User: How does this 93-residue minibinder sit on its target, a DUF669 domain-containing protein from Eubacteriales?

Target: MKIQGIKGYTQERALIIGENNRLEAGNYICKILGVKCTDDKNGNPMLVIQYDIAEGEYKDYYQNLHKSKIETNKEAKYQGTKYQGMTGKSLKIYKGILTSLEKSNNIKLDGENGFDSEELKGKVFLGRFGEEEYLGDDNQIKTSTKLRYITSTDKKDLPILDKKALKDIPKQQANDSFYSVETNVEDDMLPF

Starting binder: GFMKEIRRLIYENQRESFNFIRKNVPKDNPYYKQLLDNAREFYHDLLNQAEYYEESDGDEEEIYKNFKKQIKKFKKKLLKSVKKIQKEEKKKQ

In silico complex, binder last:
């Protein structure tokens, strides 16, 4: 017997129940959802870029992740967010980001005299995502995949980034794991 | 240096927070996983902030004090949440 064909099947993403939808390291075309400029804690200007993956297997990854997380935690933050310093040591990297956006979108951005943040909405870039280590809730080293570099969309064939090891991990010794002493926290600062 | 001390501060307090949750919240409580996830996300965000400030100019001591303040505030919220859960668990008994 013939199994009926389904319109839209070819464009549909496969969902395999029980498989992890973990973001893999790779170079992905991304789109900017919104941008604002604010002060960091030292009073220096900081660009806040909200983005998502624009195409391919992981399209809309961060919007879907956020939608899933807010079902159980209404305070969940949108993880597709890049914080970028604009002055001092950060200025060269900031200019590199704007240059990449100009190249990817055939636009001009006036970093010297300022530009409207709305000029960046919907603009594309190549995001280089890599695995990085973190301490999991069981205190074991785990990995997650995060945006590491922003570059231009013509660079999609760059090699996949190496895993970024956890920096400055405290040496773990049996006698240094005295977390049972949390009861020594002062009663007026940490009420029980 | 400075970034080493920041990361050490974050890792040590992260471990304390995870152990506090494990010790004081029953694993079958519906909030157990959420509390661990919230703590993991909080400390991971601090590590991201530290990476940002590693790239920027600024007063290192002010950043360290700010991180200590954020951790203290988070631990206070965590204690309040755990205390509420413990009170609810007592009502079941």

Reply: The structures and binding outcomes here are computational predictions, and none has been measured. Helix 1 lies along target L135–N139 and L166–P170. Helix 2 sets binder Y52 among target D40, M46 and Y83–G85, and pairs acidic side chains with target lysines. Helix 3 reaches target K41, N42 and L190. Each variant mutates the binder and is compared with the parent, the best design so far.

User: Y52 also hydrogen-bonds to target D40, and L79 rests on target L190. Y52Q/L79R: keep or toss, binding-wise?

Reply: Toss; predicted binding worsens. No reliable bound arrangement emerges, so new contacts are unknown. Losing aromatic packing or putting a charge beside a leucine could be responsible.

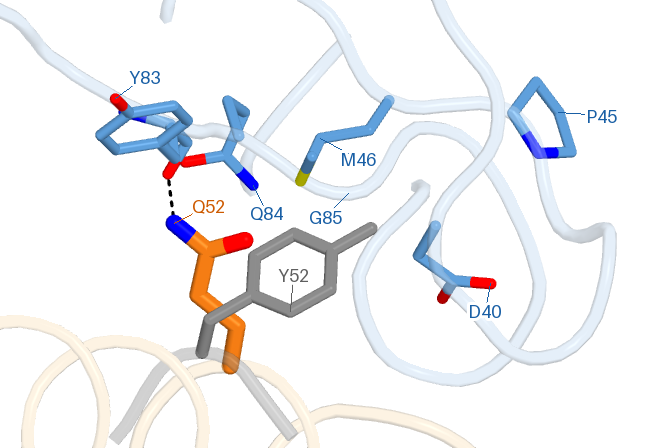
Y52Q, with the old side chain gray, the new one orange, and target residues including D40, M46 and Y83 blue. In every panel, a dashed line is a polar contact in that particular model; a bond that most other predictions lack is treated as absent in the text.

User: F18 lies against target G136 and D137, and H44 hydrogen-bonds to target K146. Could you estimate whether F18Y/H44Q strengthens, weakens or preserves binding?

Reply: Strengthens it greatly, by this estimate, making this the parent. Y18 keeps the packing and adds a hydrogen bond to target L135's backbone, while Q44 only grazes target Y134 and K146. The added hydroxyl may help, but the two mutations' effects can't be separated.

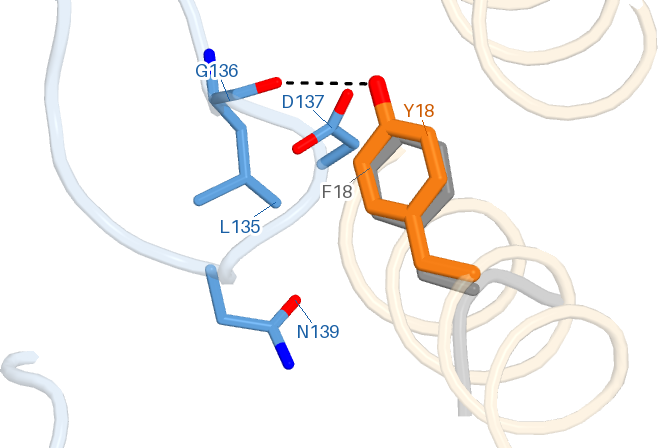
F18Y beside target L135, G136 and D137.

User: Q34 hydrogen-bonds to target T72's backbone, and N66 touches target K41. Does Q34M/N66F reduce binding?

Reply: Yes, it is predicted to, so the parent stays. M34 meets target N73, and F66 stays on target K41. Methionine can't replace the hydrogen bond, which may matter, as may the binder loop's lost contacts with target K89.

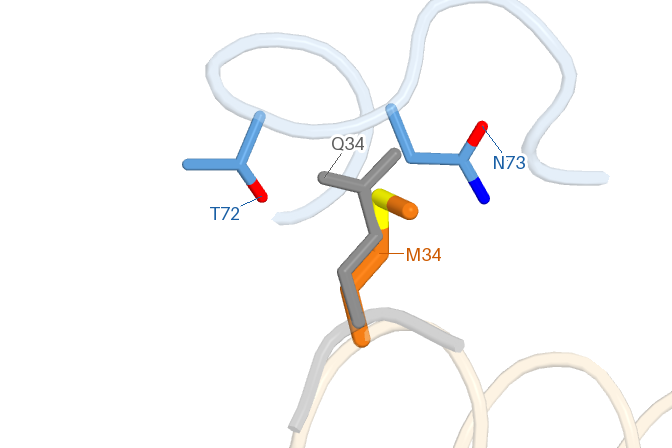
Q34M near target T72 and N73.

User: R40 leans on target Y134, near the like charge of target K69, and L78 contacts target F192. Tell me whether R40D/L78F affects binding.

Reply: It seems to: modelled binding weakens, and neither is kept. D40 hardly reaches target Y134, F78 has no stable contact, and the binder shifts. Lost packing may outweigh any relief from charge repulsion.

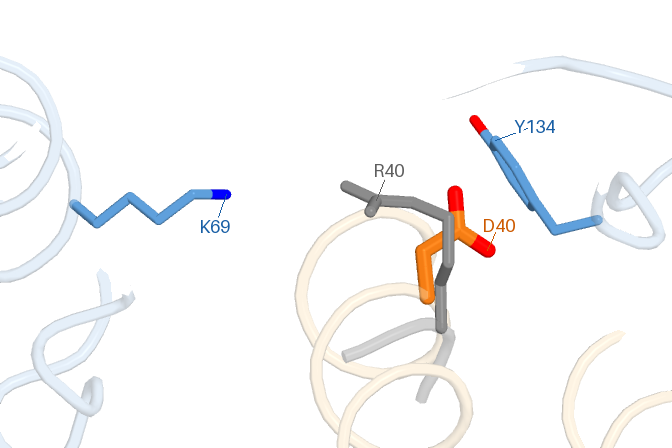
R40D with target K69 and Y134.

User: S17 brushes target F192, and R22 hydrogen-bonds to target D137's backbone. With S17Q/R22A, would the binder hold on more firmly?

Reply: No, less firmly by prediction, so the parent stands. Q17 still only brushes target F192, while A22 loses steady contact, and binder K75 lets go of target L190 and F192. Removing arginine's long hydrogen-bonding arm is one plausible cost.

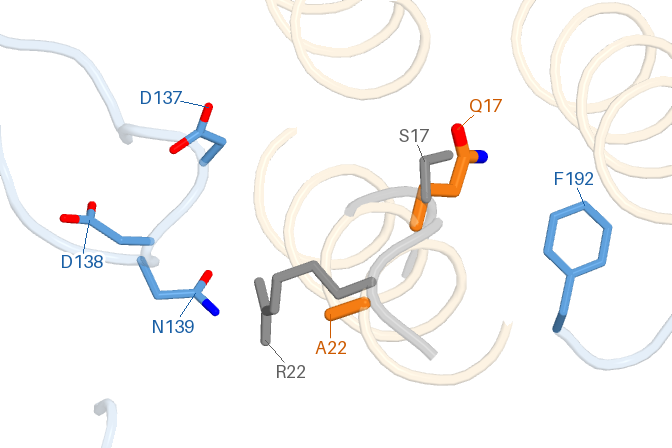
R22A and S17Q, with target D137 and F192.

User: E16 grazes target F192, N19 hydrogen-bonds to target N139, F20 lies on target P191 and F192, and E62 has no regular partner. E16K/N19D/F20Y/E62I: keep or toss?

Reply: Keep; computed binding improves, and all four enter the parent. K16 now presses against target F192, D19 and Y20 retain the old contacts, and I62 skims target K41 and N42. Binder L79 also gains target F192. Closer packing around the target's C-terminal tail may contribute, though no single mutation can be credited.

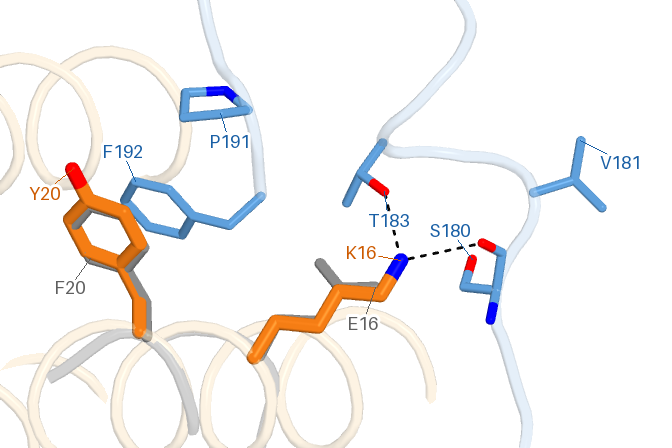
F20Y and E16K near target T183, P191 and F192.

User: Y18 and Y53 hydrogen-bond to the backbones of target L135 and K41, respectively. E51 pairs with target K164, and I62 skims target K41 and N42. What is your estimate for Y18K/E51M/Y53F/I62V: stronger, weaker or preserved binding?

Reply: Much weaker, by this estimate, so all are dropped. The binder can't be placed with confidence. Removing the ring at 18 and the salt bridge at 51 could both hurt.

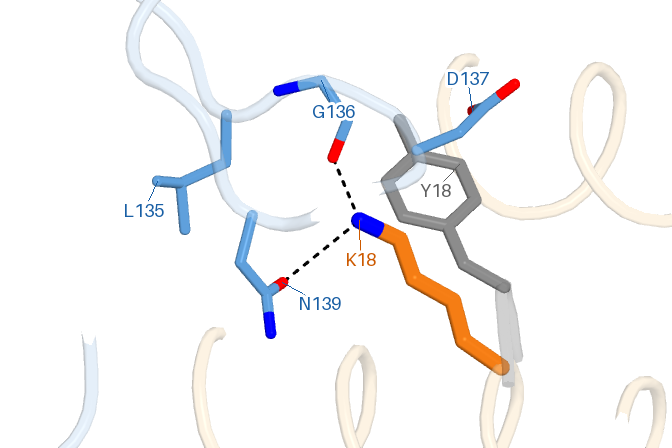
Y18K beside target L135, G136 and D137.

User: Y52 nestles among target D40, M46 and Y83–G85, while K72 scarcely reaches target E186 and L190. Does Y52S/K72M reduce binding?

Reply: Yes, in the prediction, and the parent stays. S52 touches target M46 and hydrogen-bonds to target G85's backbone but loses tyrosine's other partners. M72 settles against target D187 and L190. Both variants replacing Y52 fare worse, suggesting the site needs its ring, though each carries a second mutation.

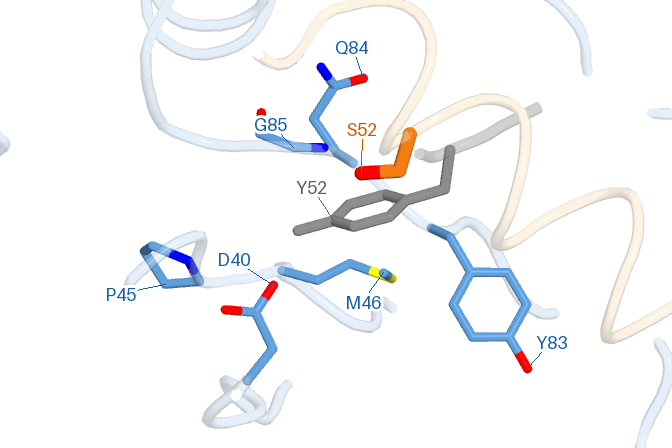
Y52S among target D40, M46, Y83 and G85.

User: Q14 hydrogen-bonds to target L135's backbone, K16 touches target F192, E51 pairs with target K164, and D57 contacts target N44 and K89. Tell me whether Q14H/K16P/E51K/D57R affects binding.

Reply: It seems to: predicted binding weakens sharply, and none is kept. There is no trustworthy pose to inspect. Proline may disrupt helix 1, and the new positive charges may repel target K164 and K89.

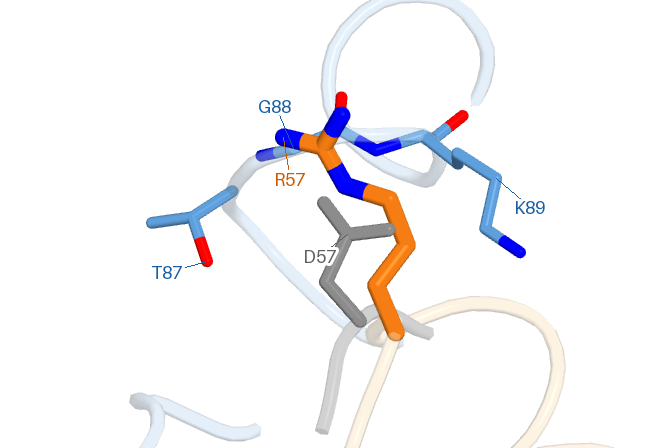
D57R laid onto the parent's pose, near target T87, G88 and K89.

User: D19 hydrogen-bonds to target N139, and L78 rests against target F192. Would D19E/L78I give a firmer hold?

Reply: No, the expected hold is about as firm as before, so the parent remains. I78 still meets target F192, while E19 has no lasting contact, suggesting that hydrogen bond is dispensable.

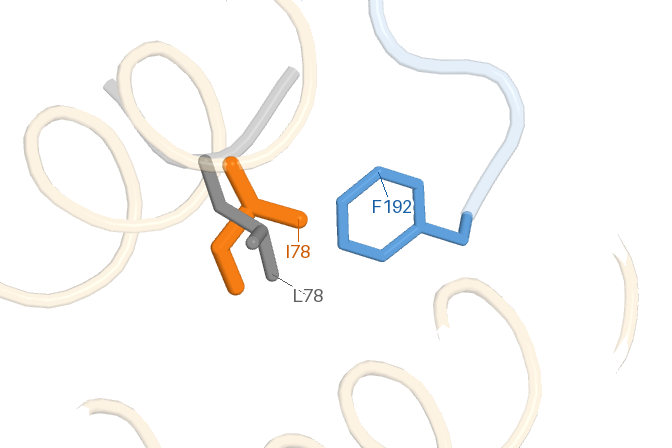
L78I next to target F192.

User: Q14 and Y18 both hydrogen-bond to target L135's backbone, and Y18 covers target G136 and D137. Q14Y/Y18H: keep or toss?

Reply: Toss; modelled binding worsens greatly. Y14 bonds to the backbones of target L135 and G136, but H18 retains only target D137, which binder R22 and L36 both lose. More bulk at 14 with a smaller ring at 18 may spoil the fit along this turn.

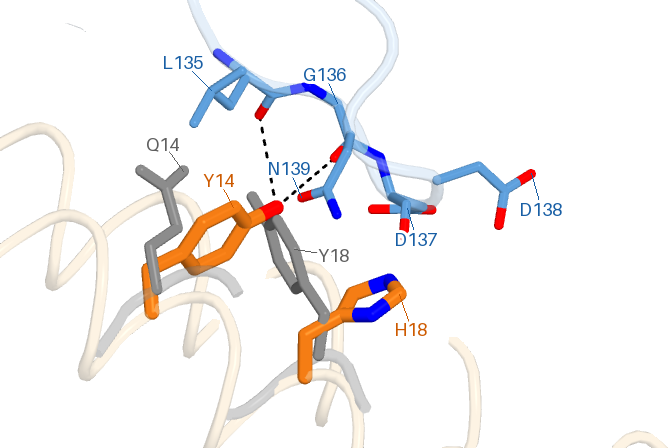
Y18H and Q14Y along target L135–N139.

User: Q14 bonds to target L135, L36 touches target D137, and E41 engages target K69 and Q79. Do you estimate that Q14S/L36I/E41D strengthens, weakens or preserves binding?

Reply: Strengthens, by this estimate, and it becomes the parent. I36 stays on target D137, and D41 keeps the salt bridge to target K69 and hydrogen bond to target Q79. S14 has no steady contact, and binder Y18 loses its hydrogen bond, which therefore seems inessential. Binder N38 and Q44 gain packing, but the contacts don't clearly explain the improvement.

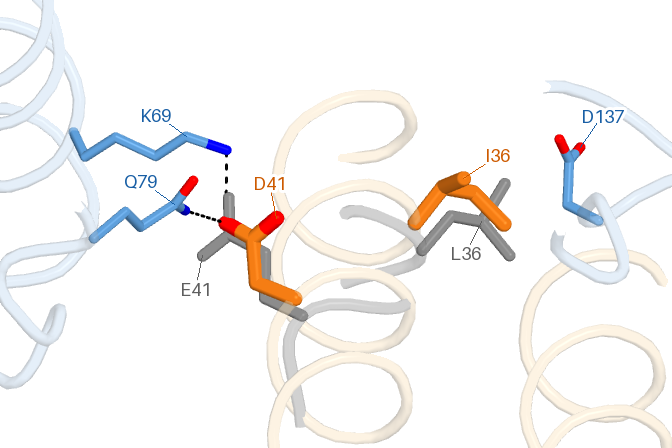
E41D and L36I, with target K69, Q79 and D137.

User: R15 touches target N139, I36 meets target D137, Y53 lies on target D40 and K41, and K77 pairs with target E75. Does R15K/I36L/Y53H/K77P reduce binding?

Reply: Yes, computed binding falls, so the parent stands. K15 and L36 keep the same partners, but H53 merely grazes target N42, and P77 loses the salt bridge. These last two are the likelier causes, especially as proline may distort helix 3.

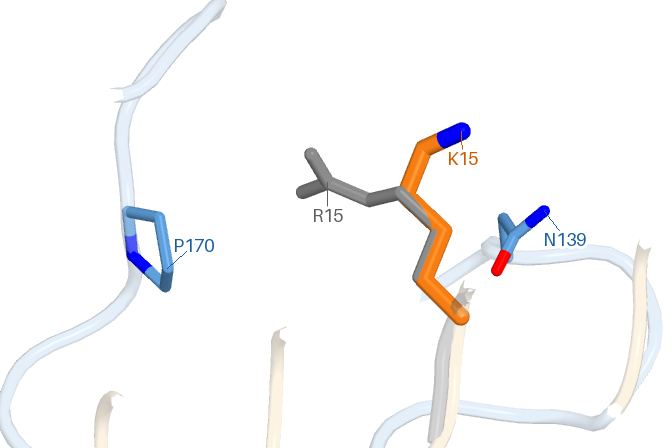
R15K near target N139 and P170.

User: Y11 sits against target L166 and P170 and hydrogen-bonds to target K167's backbone, while L47 has no stable contact. Tell me whether Y11F/L47K affects binding.

Reply: It seems to: predicted binding improves, and both join the parent. F11 gives up the hydrogen bond but adds target L135 and I169 to its packing. K47 forms a salt bridge with target E132 and a hydrogen bond to target E133's backbone. A nonpolar ring in a greasy patch and a positive charge beside an acid could each contribute.

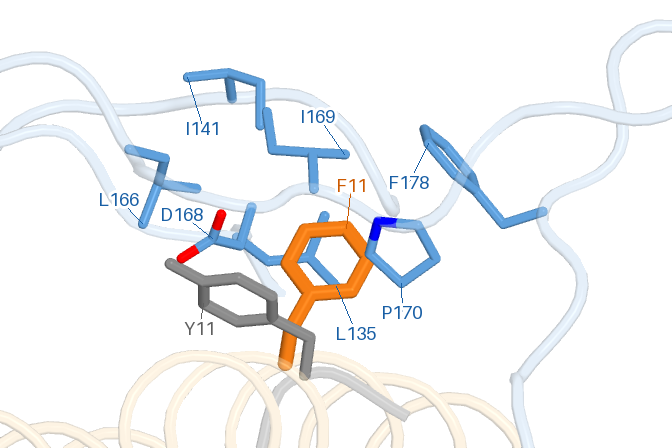
Y11F among target L135, L166, I169 and P170.

User: N48 hydrogen-bonds to target K146, I63 touches target K41, and I85 has no consistent partner. Would N48P/I63V/I85V make the binder hold more firmly?

Reply: No, less firmly as modelled, so these are dropped. P48 rests on target Y83 without the hydrogen bond, V63 only brushes target N42, and V85 remains unengaged. The lost bond and a proline within helix 2 are plausible causes.

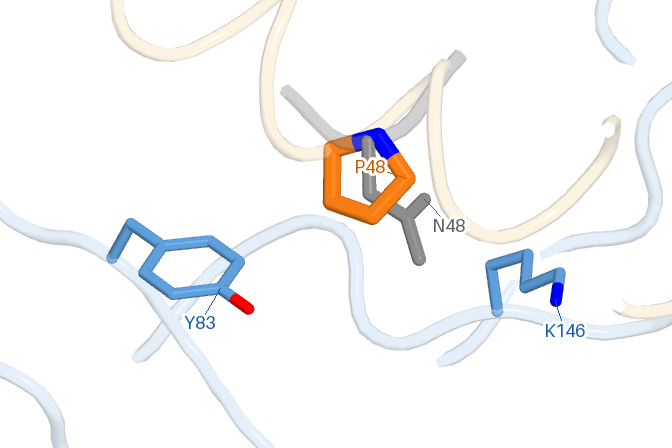
N48P beside target Y83 and K146.

User: Which design comes out best, and what does this target want?

Reply: The best carries Y11F/Q14S/E16K/F18Y/N19D/F20Y/L36I/E41D/H44Q/L47K/E62I. It is predicted to bind far better than the start, with a confidently modelled interface.

Final binder: GFMKEIRRLIFENSRKSYDYIRKNVPKDNPYYKQLIDNARDFYQDLKNQAEYYEESDGDEEIIYKNFKKQIKKFKKKLLKSVKKIQKEEKKKQ

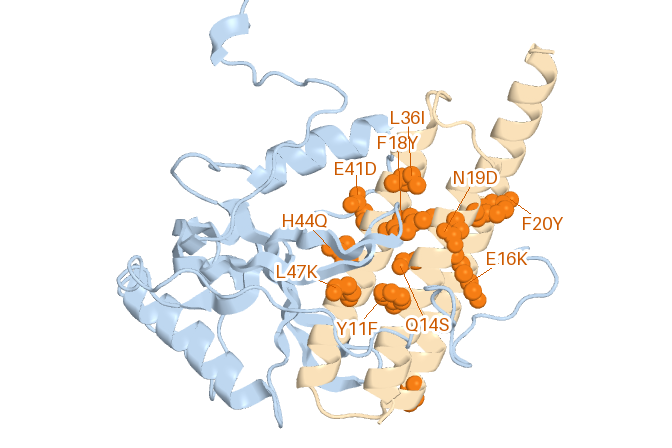
The final complex, with the target pale blue, the binder pale orange, and side chains that differ from the start as orange spheres.

Because every variant combines mutations, preferences at single positions are inferences. The predictions favor aromatic anchors: binder F11 in the hydrophobic patch around target L166 and I169, binder Y18 over target G136 and D137, and binder Y52 and Y53 around target D40. Binder Y20, L78 and L79 supply ring and aliphatic packing for target P191 and F192.

Around these, they favor complementary charges: acids at binder 41 and 51 facing target K69 and K164, and lysine at binder 47 facing target E132. Binder R22 and N48 provide hydrogen bonds that seem worth retaining, while a small residue suffices at binder 14. They disfavor smaller replacements for the binder's tyrosines at 18 and 52, positive charges at 51 and 57 beside target lysines, and prolines within the helices.